# Nanobody mutations at a helical surface of a phage terminase small subunit

The surface covered by this nanobody lies on the phage terminase small subunit from Aureliella helgolandensis. It consists of helices and adjoining loops, where many acidic side chains sit among polar, basic and hydrophobic ones.

Target sequence: MSNLKAKTEAKLAEPKTLDETNILSGADILTADKLRAVPVVTHEWKAGSQVYVAELTADERDELEQSWGDYKRERDEEDGIGFRAWCAAYCICDASRNRTFIGRQVEAAETIGKKRGKTASRIFNTAARINGLTKADIDELEKN

Starting nanobody (VHH): EVQLVESGGGLVQAGGSLRLSCVASGITSSLKFMAWYRQPPGNERDWVATIRRDMTYYADSVKGRFTVSRDNAKNTLYLQMNSLEPEDTATYYCWDSRRRIWGQGTLVTVSS

Folding the sequences together gives this model.
């Protein structure tokens, strides 16, 4: 171990690129992430207003998809609620990343789906982008 | 037709406990998307807890003190309320999110 560190004096200079030599330890990986709340303007809904969109943990990302699948299976009939509104309702949060509609996702998704579409799409597109929902993921989740 | 009837409300001293029940009638499927709300006197109706299949969610103000549960055999939703505080005084409502049906409510009064 020490012999490897001393073997190449000229090579001891750290690489300048982050990606090539900065391999995380197990302890680093176990450190909790600091997740973002990303602001999204909502002027079309109310002048001068905004919401935040949550960056999700892996568990939250799984819950988003599972809860949507569960809702689709359990509703008695099509009710007009689509995945895009469901995702927006899931991810809307305050500046501290406290998700606003925890436990009220059906009602929130229904309301968002009835609001001006440009703004609802902006919220969804932000959520999809920051959470890595690919077009293939979205197409599968929108399938009836 | 589906009907929700809450019960178990009453007067309790601060620090006490109550268990609310919400009995559903006319159900053809299980109680999978259910919630408890409460309306404090003179205020808007606030979300308290949700049960969605096997997942439970709680408002920050009640987390650790309240537990939502379900008995499918009895078509009954429960809210166990422990360590009650005067701020928990409200009319408590059962809500079926899928069918968009409210119960009639049950009054909980917590005295100091």
């Amino acid at each position: 171990m020490s012999n490897l560190k001393a073997k190449t004096e000229a090579k001891l200079a750290e690489p300048k690129t982050l990606d090539e030599t900065n391999i995380l330890s197990g302890a680093d990986i176990l450190t909790a992430d600091k997740l973002r709340a990303v602001p999204v303007v909502t002027h079309e809904w109310k002048a001068g207003s905004q919401v935040y969109v949550a960056e999700l943990t892996a568990d939250e990302r799984d819950e988003l998809e599972q809860s949507w699948g569960d809702y689709k299976r359990e509703r008695d009939e099509e009710d007009g609620i689509g995945f895009r509104a469901w995702c927006a309702a899931y991810c809307i949060c305050d500046a501290s990343r406290n998700r606003t509609f925890i436990g009220r996702q059906v009602e929130a998704a229904e309301t968002i789906g009835k609001k001006r579409g440009k703004t609802a799409s902006r919220i969804f597109n932000t959520a999809a982008r920051i959470n890595g929902l690919t077009k293939a993921d979205i197409d599968e989740l929108e399938k009836n | 037709e589906v009907q929700l009837v809450e019960s178990g409300g009453g007067l309790v001293q601060a620090g006490g406990s109550l268990r609310l029940s919400c009995v559903a009638s006319g159900i053809t499927s299980s109680l999978k998307f259910m919630a408890w709300y409460r309306q404090p006197p003179g205020n808007e109706r606030d979300w308290v807890a949700t049960i969605r299949r096997d997942m439970t969610y709680y408002a920050d103000s009640v987390k650790g003190r309240f537990t939502v549960s379900r008995d499918n055999a009895k078509n009954t939703l429960y809210l166990q309320m422990n360590s009650l505080e005067p701020e928990d005084t409200a009319t408590y409502y059962c809500w079926d999110s899928r069918r968009r049906i409210w119960g009639q409510g049950t009054l909980v009064t917590v005295s100091s």

All structures and outcomes here are computed predictions, and none comes from a laboratory measurement. Numbering is sequential along each chain and follows no antibody scheme. Each round mutates the running best and is compared with it.

## Round 1: R100Y

Binder R100, in CDR3, becomes tyrosine. It has no assignable partners, because the model cannot confidently place the starting nanobody. The mutant ranks lower. Its placement is also uncertain, so contacts offer no explanation.

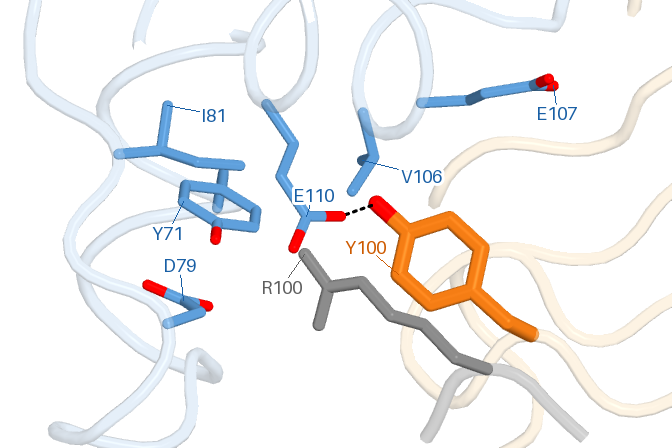
R100Y is shown near target Y71, D79, V106 and E110, with the old side chain gray, the new one orange and target residues blue. These views use one predicted model apiece and draw its polar contacts as dashes; the text follows the consensus of the predictions, so the two can differ.

## Round 2: S97R+R98L

Two neighboring CDR3 residues change, again without known partners. The pair is inferior by the score. No reliable binding geometry emerges, and the starting design remains the running best.

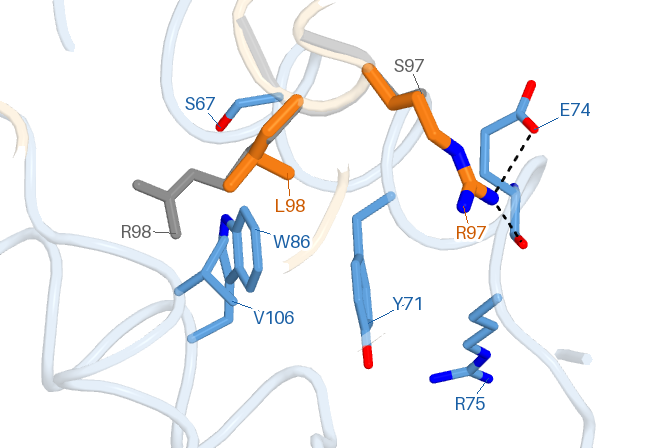
S97R+R98L is shown near target Y71, E74, W86 and V106, with the old binder overlaid on the new pose.

## Round 3: R98W

Binder R98, its contacts still undefined, becomes tryptophan. This design is more likely to bind, by the model, and is carried forward. The nanobody now takes a defined position, with W98 against target D70, Y71 and E74. A broad ring probably gives it a hydrophobic foothold on this helix.

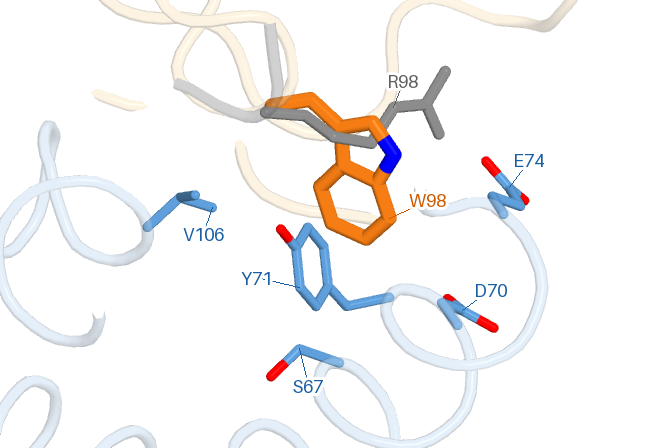
R98W is shown near target D70, Y71 and E74, with the old binder overlaid on the new pose.

## Round 4: T50D+S97N

Binder T50, in CDR2, grazes target I102 and G103, while binder S97 hydrogen-bonds to the G103 backbone. Replacing both is predicted to be damaging, and the placement becomes uncertain. An added carboxylate may suit this acidic target poorly, but neither mutation is tested alone.

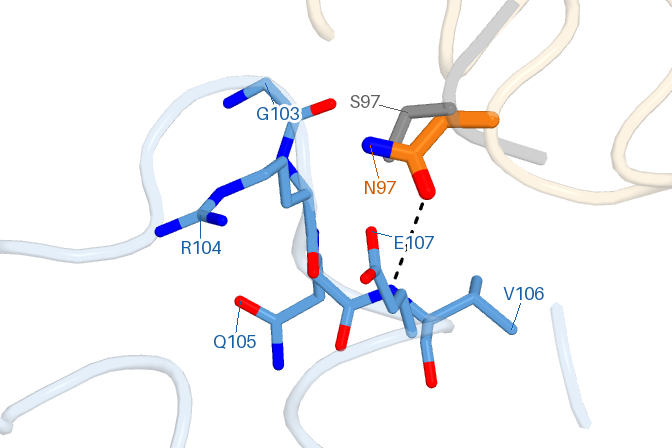
S97N is shown beside target residues G103 through E107.

## Round 5: R100L

Binder R100 rests on target V106 and E107 and forms a salt bridge with E110. With leucine there, predicted affinity decreases sharply, and the model no longer settles on a pose. Leucine and the earlier tyrosine both remove a positive charge, which suggests that this acidic patch favors one.

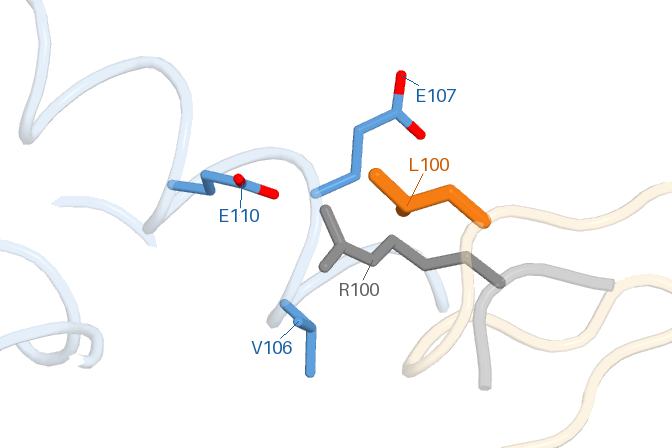
R100L is shown with target V106, E107 and E110.

## Round 6: R52Y+M55R

In CDR2, R52 forms a salt bridge with target E63, touches Y90 and hydrogen-bonds to S67 and Q105, but lies near the target's positive R99. Binder M55 touches target E63. The double mutant ranks higher and becomes the running best.

Y52 lies against target E63 and S67, hydrogen-bonding to D70 and the S67 backbone. R55 touches target E63 and bonds to the D59 backbone. Moving the charge may relieve repulsion while keeping a cation near the acids, though the two contributions cannot be separated.

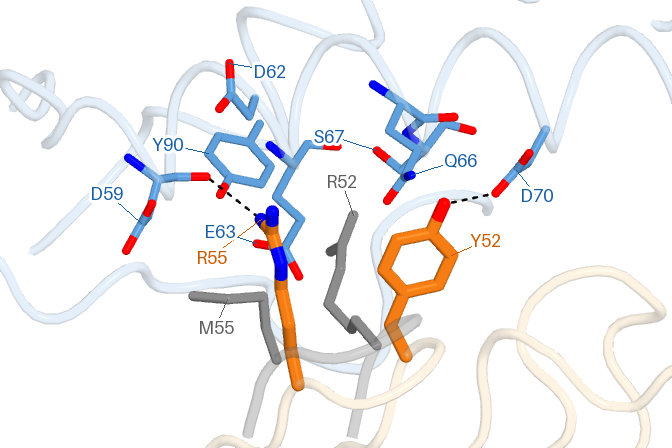
R52Y+M55R is shown with target D59, E63, S67, D70 and Y90.

## Round 7: R55K

Lysine replaces binder R55, which touches target E63 and bonds to the D59 backbone. The mutation is predicted to be tolerated, ranking about level, and is not kept. K55 retains the E63 contact without the backbone bond, suggesting that this bond is dispensable.

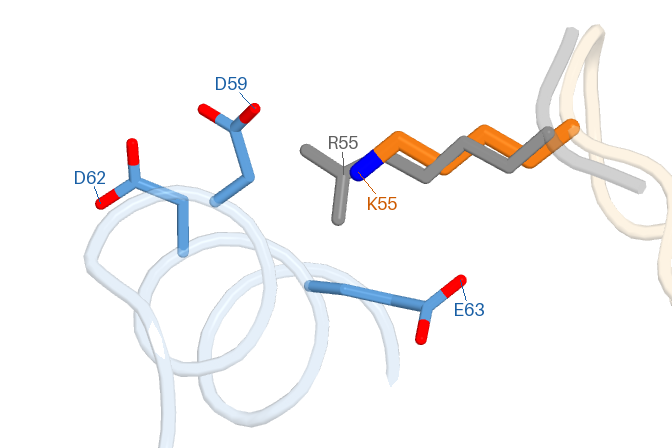
R55K is shown with target D59, D62 and E63.

## Round 8: S97P

Binder S97 now only brushes target G103 through V106. Proline here is superior by the score and is retained. P97 sits against target V106. In the binder framework, W47 gains contact with target G103 and R104, and Y37 trades contact with R104 for a hydrogen bond to E107. Proline may stiffen CDR3 in a shape that seats the framework better.

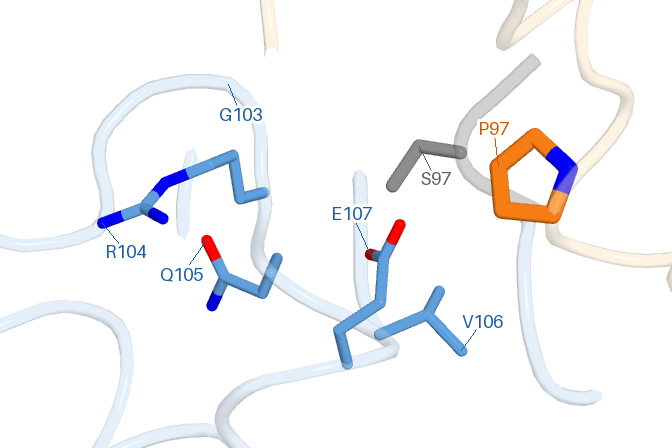
S97P is shown with target G103, R104, V106 and E107.

## Round 9: Y52N+R55G

Binder Y52 touches and hydrogen-bonds to target S67 and D70, while binder R55 now forms a salt bridge with target E63. With both shortened, the design is far less likely to bind, by the model. Neither new residue holds a lasting contact, and binder D54 comes close to target E63. Lost packing and repulsion between acids probably compound each other.

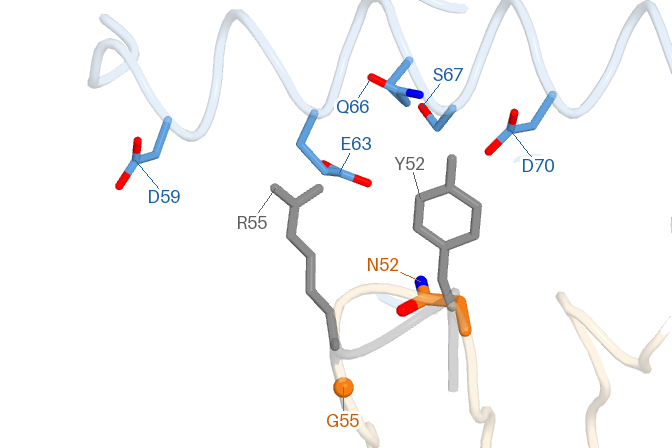
Y52N+R55G is shown with target D59, E63, S67 and D70.

## Round 10: Y52T

Threonine replaces binder Y52, the partner of target S67 and D70. Predicted affinity decreases. T52 makes only glancing contact with target E63, so it appears too short to put its hydroxyl where tyrosine does.

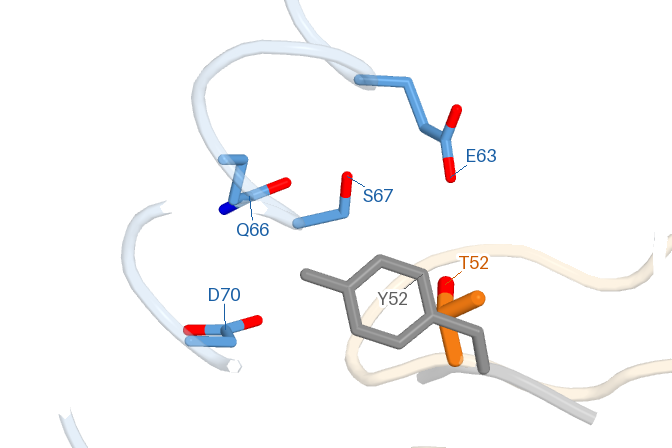
Y52T is shown with target E63, Q66, S67 and D70.

## Round 11: W98L+R100K

In CDR3, W98 covers target D70, Y71 and E74, and R100 forms salt bridges with target D79 and E110. The double mutant ranks far higher and becomes the running best.

K100 keeps both bridges, L98 fits against target Y71, E74 and V106, and binder F33 in CDR1 gains contact with target S67, D70 and W86. The smaller leucine may let F33 settle closer, although neither mutation is isolated. L98 also appears in the lower-ranked design of round 2, so its value may depend on its neighbors.

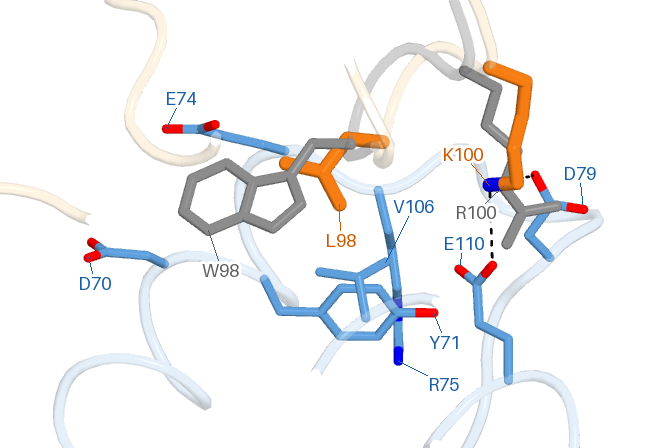
W98L+R100K is shown with target Y71, E74, D79, V106 and E110.

## Round 12: R53Q+Y57W

In CDR2, R53 touches target Q66 and forms a salt bridge with D70, close to the like-charged R73. Binder Y57 hydrogen-bonds to target E63 and lies on I102 and G103. The pair is predicted to be strongly damaging.

Q53 hydrogen-bonds to target Q66 and D70, while W57 touches E63, I102 and G103 without the hydrogen bond. Binder K32 switches its salt bridge from target E74 to D70. Losing a charge and a hydroxyl together plausibly unsettles this polar network.

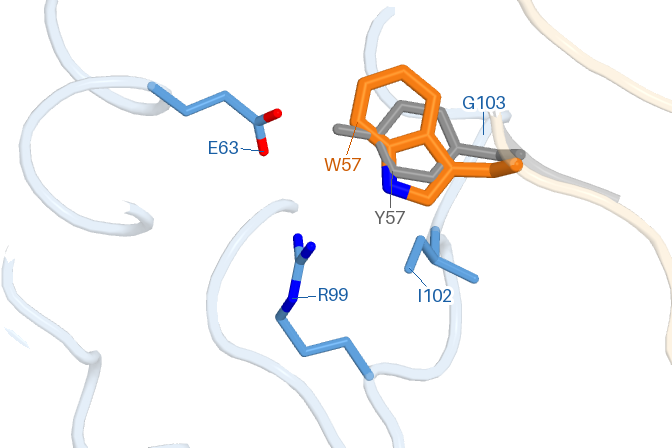
Y57W is shown with target E63, R99, I102 and G103.

## Round 13: R53H

Binder R53, beside target Q66 and paired with D70, now changes alone. Histidine is inferior by the score. It offers D70 a hydrogen bond in place of the salt bridge, suggesting that a full positive charge is worthwhile despite nearby target R73.

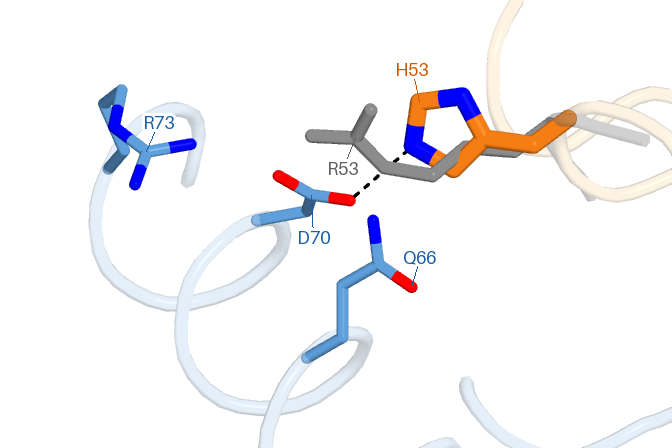
R53H is shown with target Q66, D70 and R73.

## Round 14: Y52K

Binder Y52 spans target E63, S67 and D70, hydrogen-bonding to D70 and the Q66 and S67 backbones. The lysine variant ranks lower. K52 forms a salt bridge with target E63 and bonds to Q105, much like the original arginine. That pairing apparently cannot replace the ring's fit along the helix.

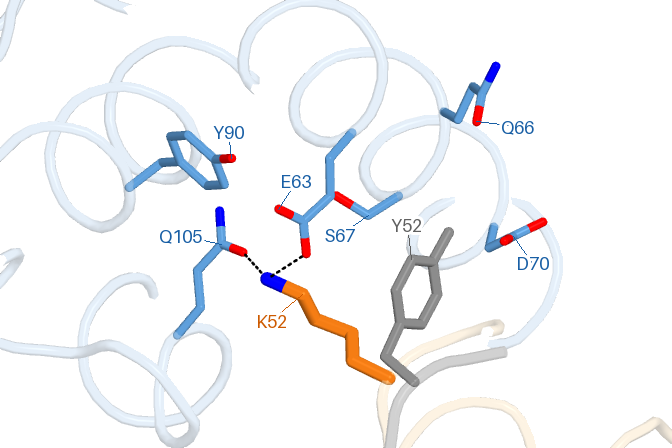
Y52K is shown with target E63, S67, D70 and Q105.

## Round 15: P97Y

Tyrosine replaces binder P97, which rests on target V106. The design is less likely to bind, by the model. Y97 still touches V106, but binder F33 loses target S67 and D70, and binder W95 loses its hydrogen bond to target E107. Extra bulk or a freer backbone may displace these residues.

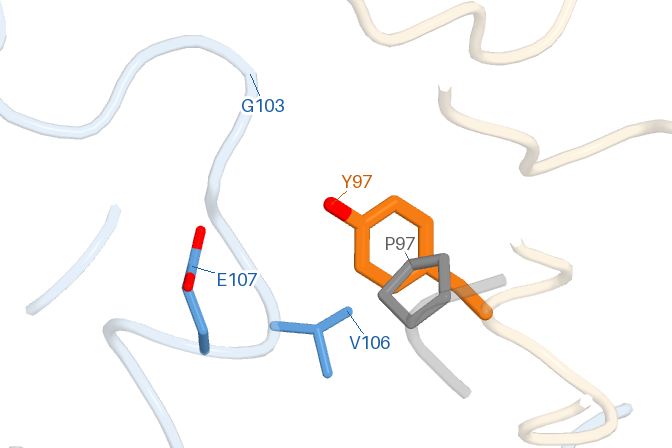
P97Y is shown with target G103, V106 and E107.

## Round 16: P97E

Glutamate replaces the same proline against target V106. Predicted affinity decreases. E97 keeps that contact, yet the bond from binder W95 to target E107 again disappears. Two very different side chains share this loss, which points to a role for proline in shaping the loop.

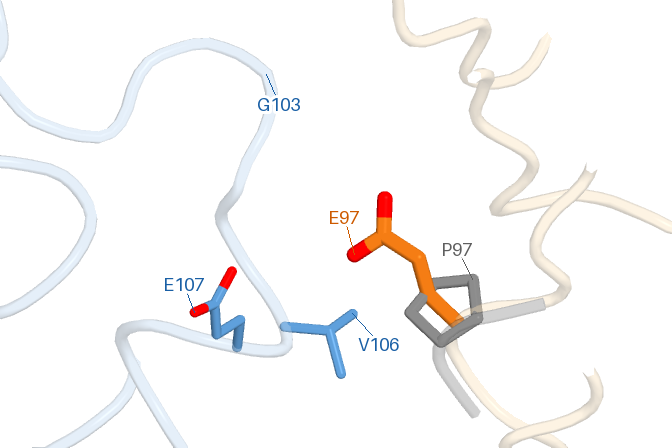
P97E is shown with target G103, V106 and E107.

## The overall best: R52Y+M55R+S97P+R98L+R100K

The design from round 11 is the overall best. It ranks far higher than the start, and the model is confident of its interface.

Final sequence: EVQLVESGGGLVQAGGSLRLSCVASGITSSLKFMAWYRQPPGNERDWVATIYRDRTYYADSVKGRFTVSRDNAKNTLYLQMNSLEPEDTATYYCWDPLRKIWGQGTLVTVSS

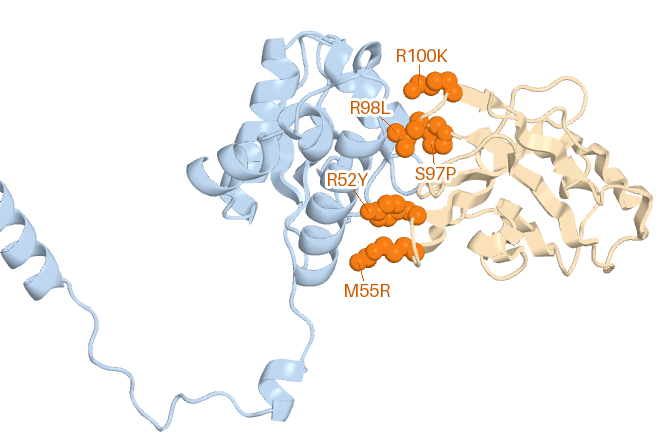
The whole complex is shown with the target pale blue, the binder pale orange and the side chains that differ from the start as orange spheres.

## What this target wants from a binder

The predictions favor a closely packed center surrounded by positive charges. Binder F33, P97 and L98 together cover target Y71, W86 and V106. Proline is the preferred residue of those tried at 97, and leucine at 98 outranks tryptophan when accompanied by K100. Binder position 52 favors tyrosine, which combines packing with hydrogen bonds along the helix bearing target S67 and D70.

Around this center, binder K32 pairs with target E74, binder R53 with D70, binder R55 with D59 and E63, and binder K100 with D79 and E110. Either lysine or arginine appears acceptable at 55 and 100. Binder W47, T50 and Y57 cover the target loop from I102 to R104, while binder Y37 and W95 hydrogen-bond to target E107. The roles of K32, F33, Y37, W47 and W95 rest on modelled contacts alone.

The predictions disfavor removing the charge at binder 53 or 100, putting short or basic side chains at 52, and putting bulky or acidic ones at 97. T50D, R55G and Y57W also call for caution, though each is seen only alongside another mutation.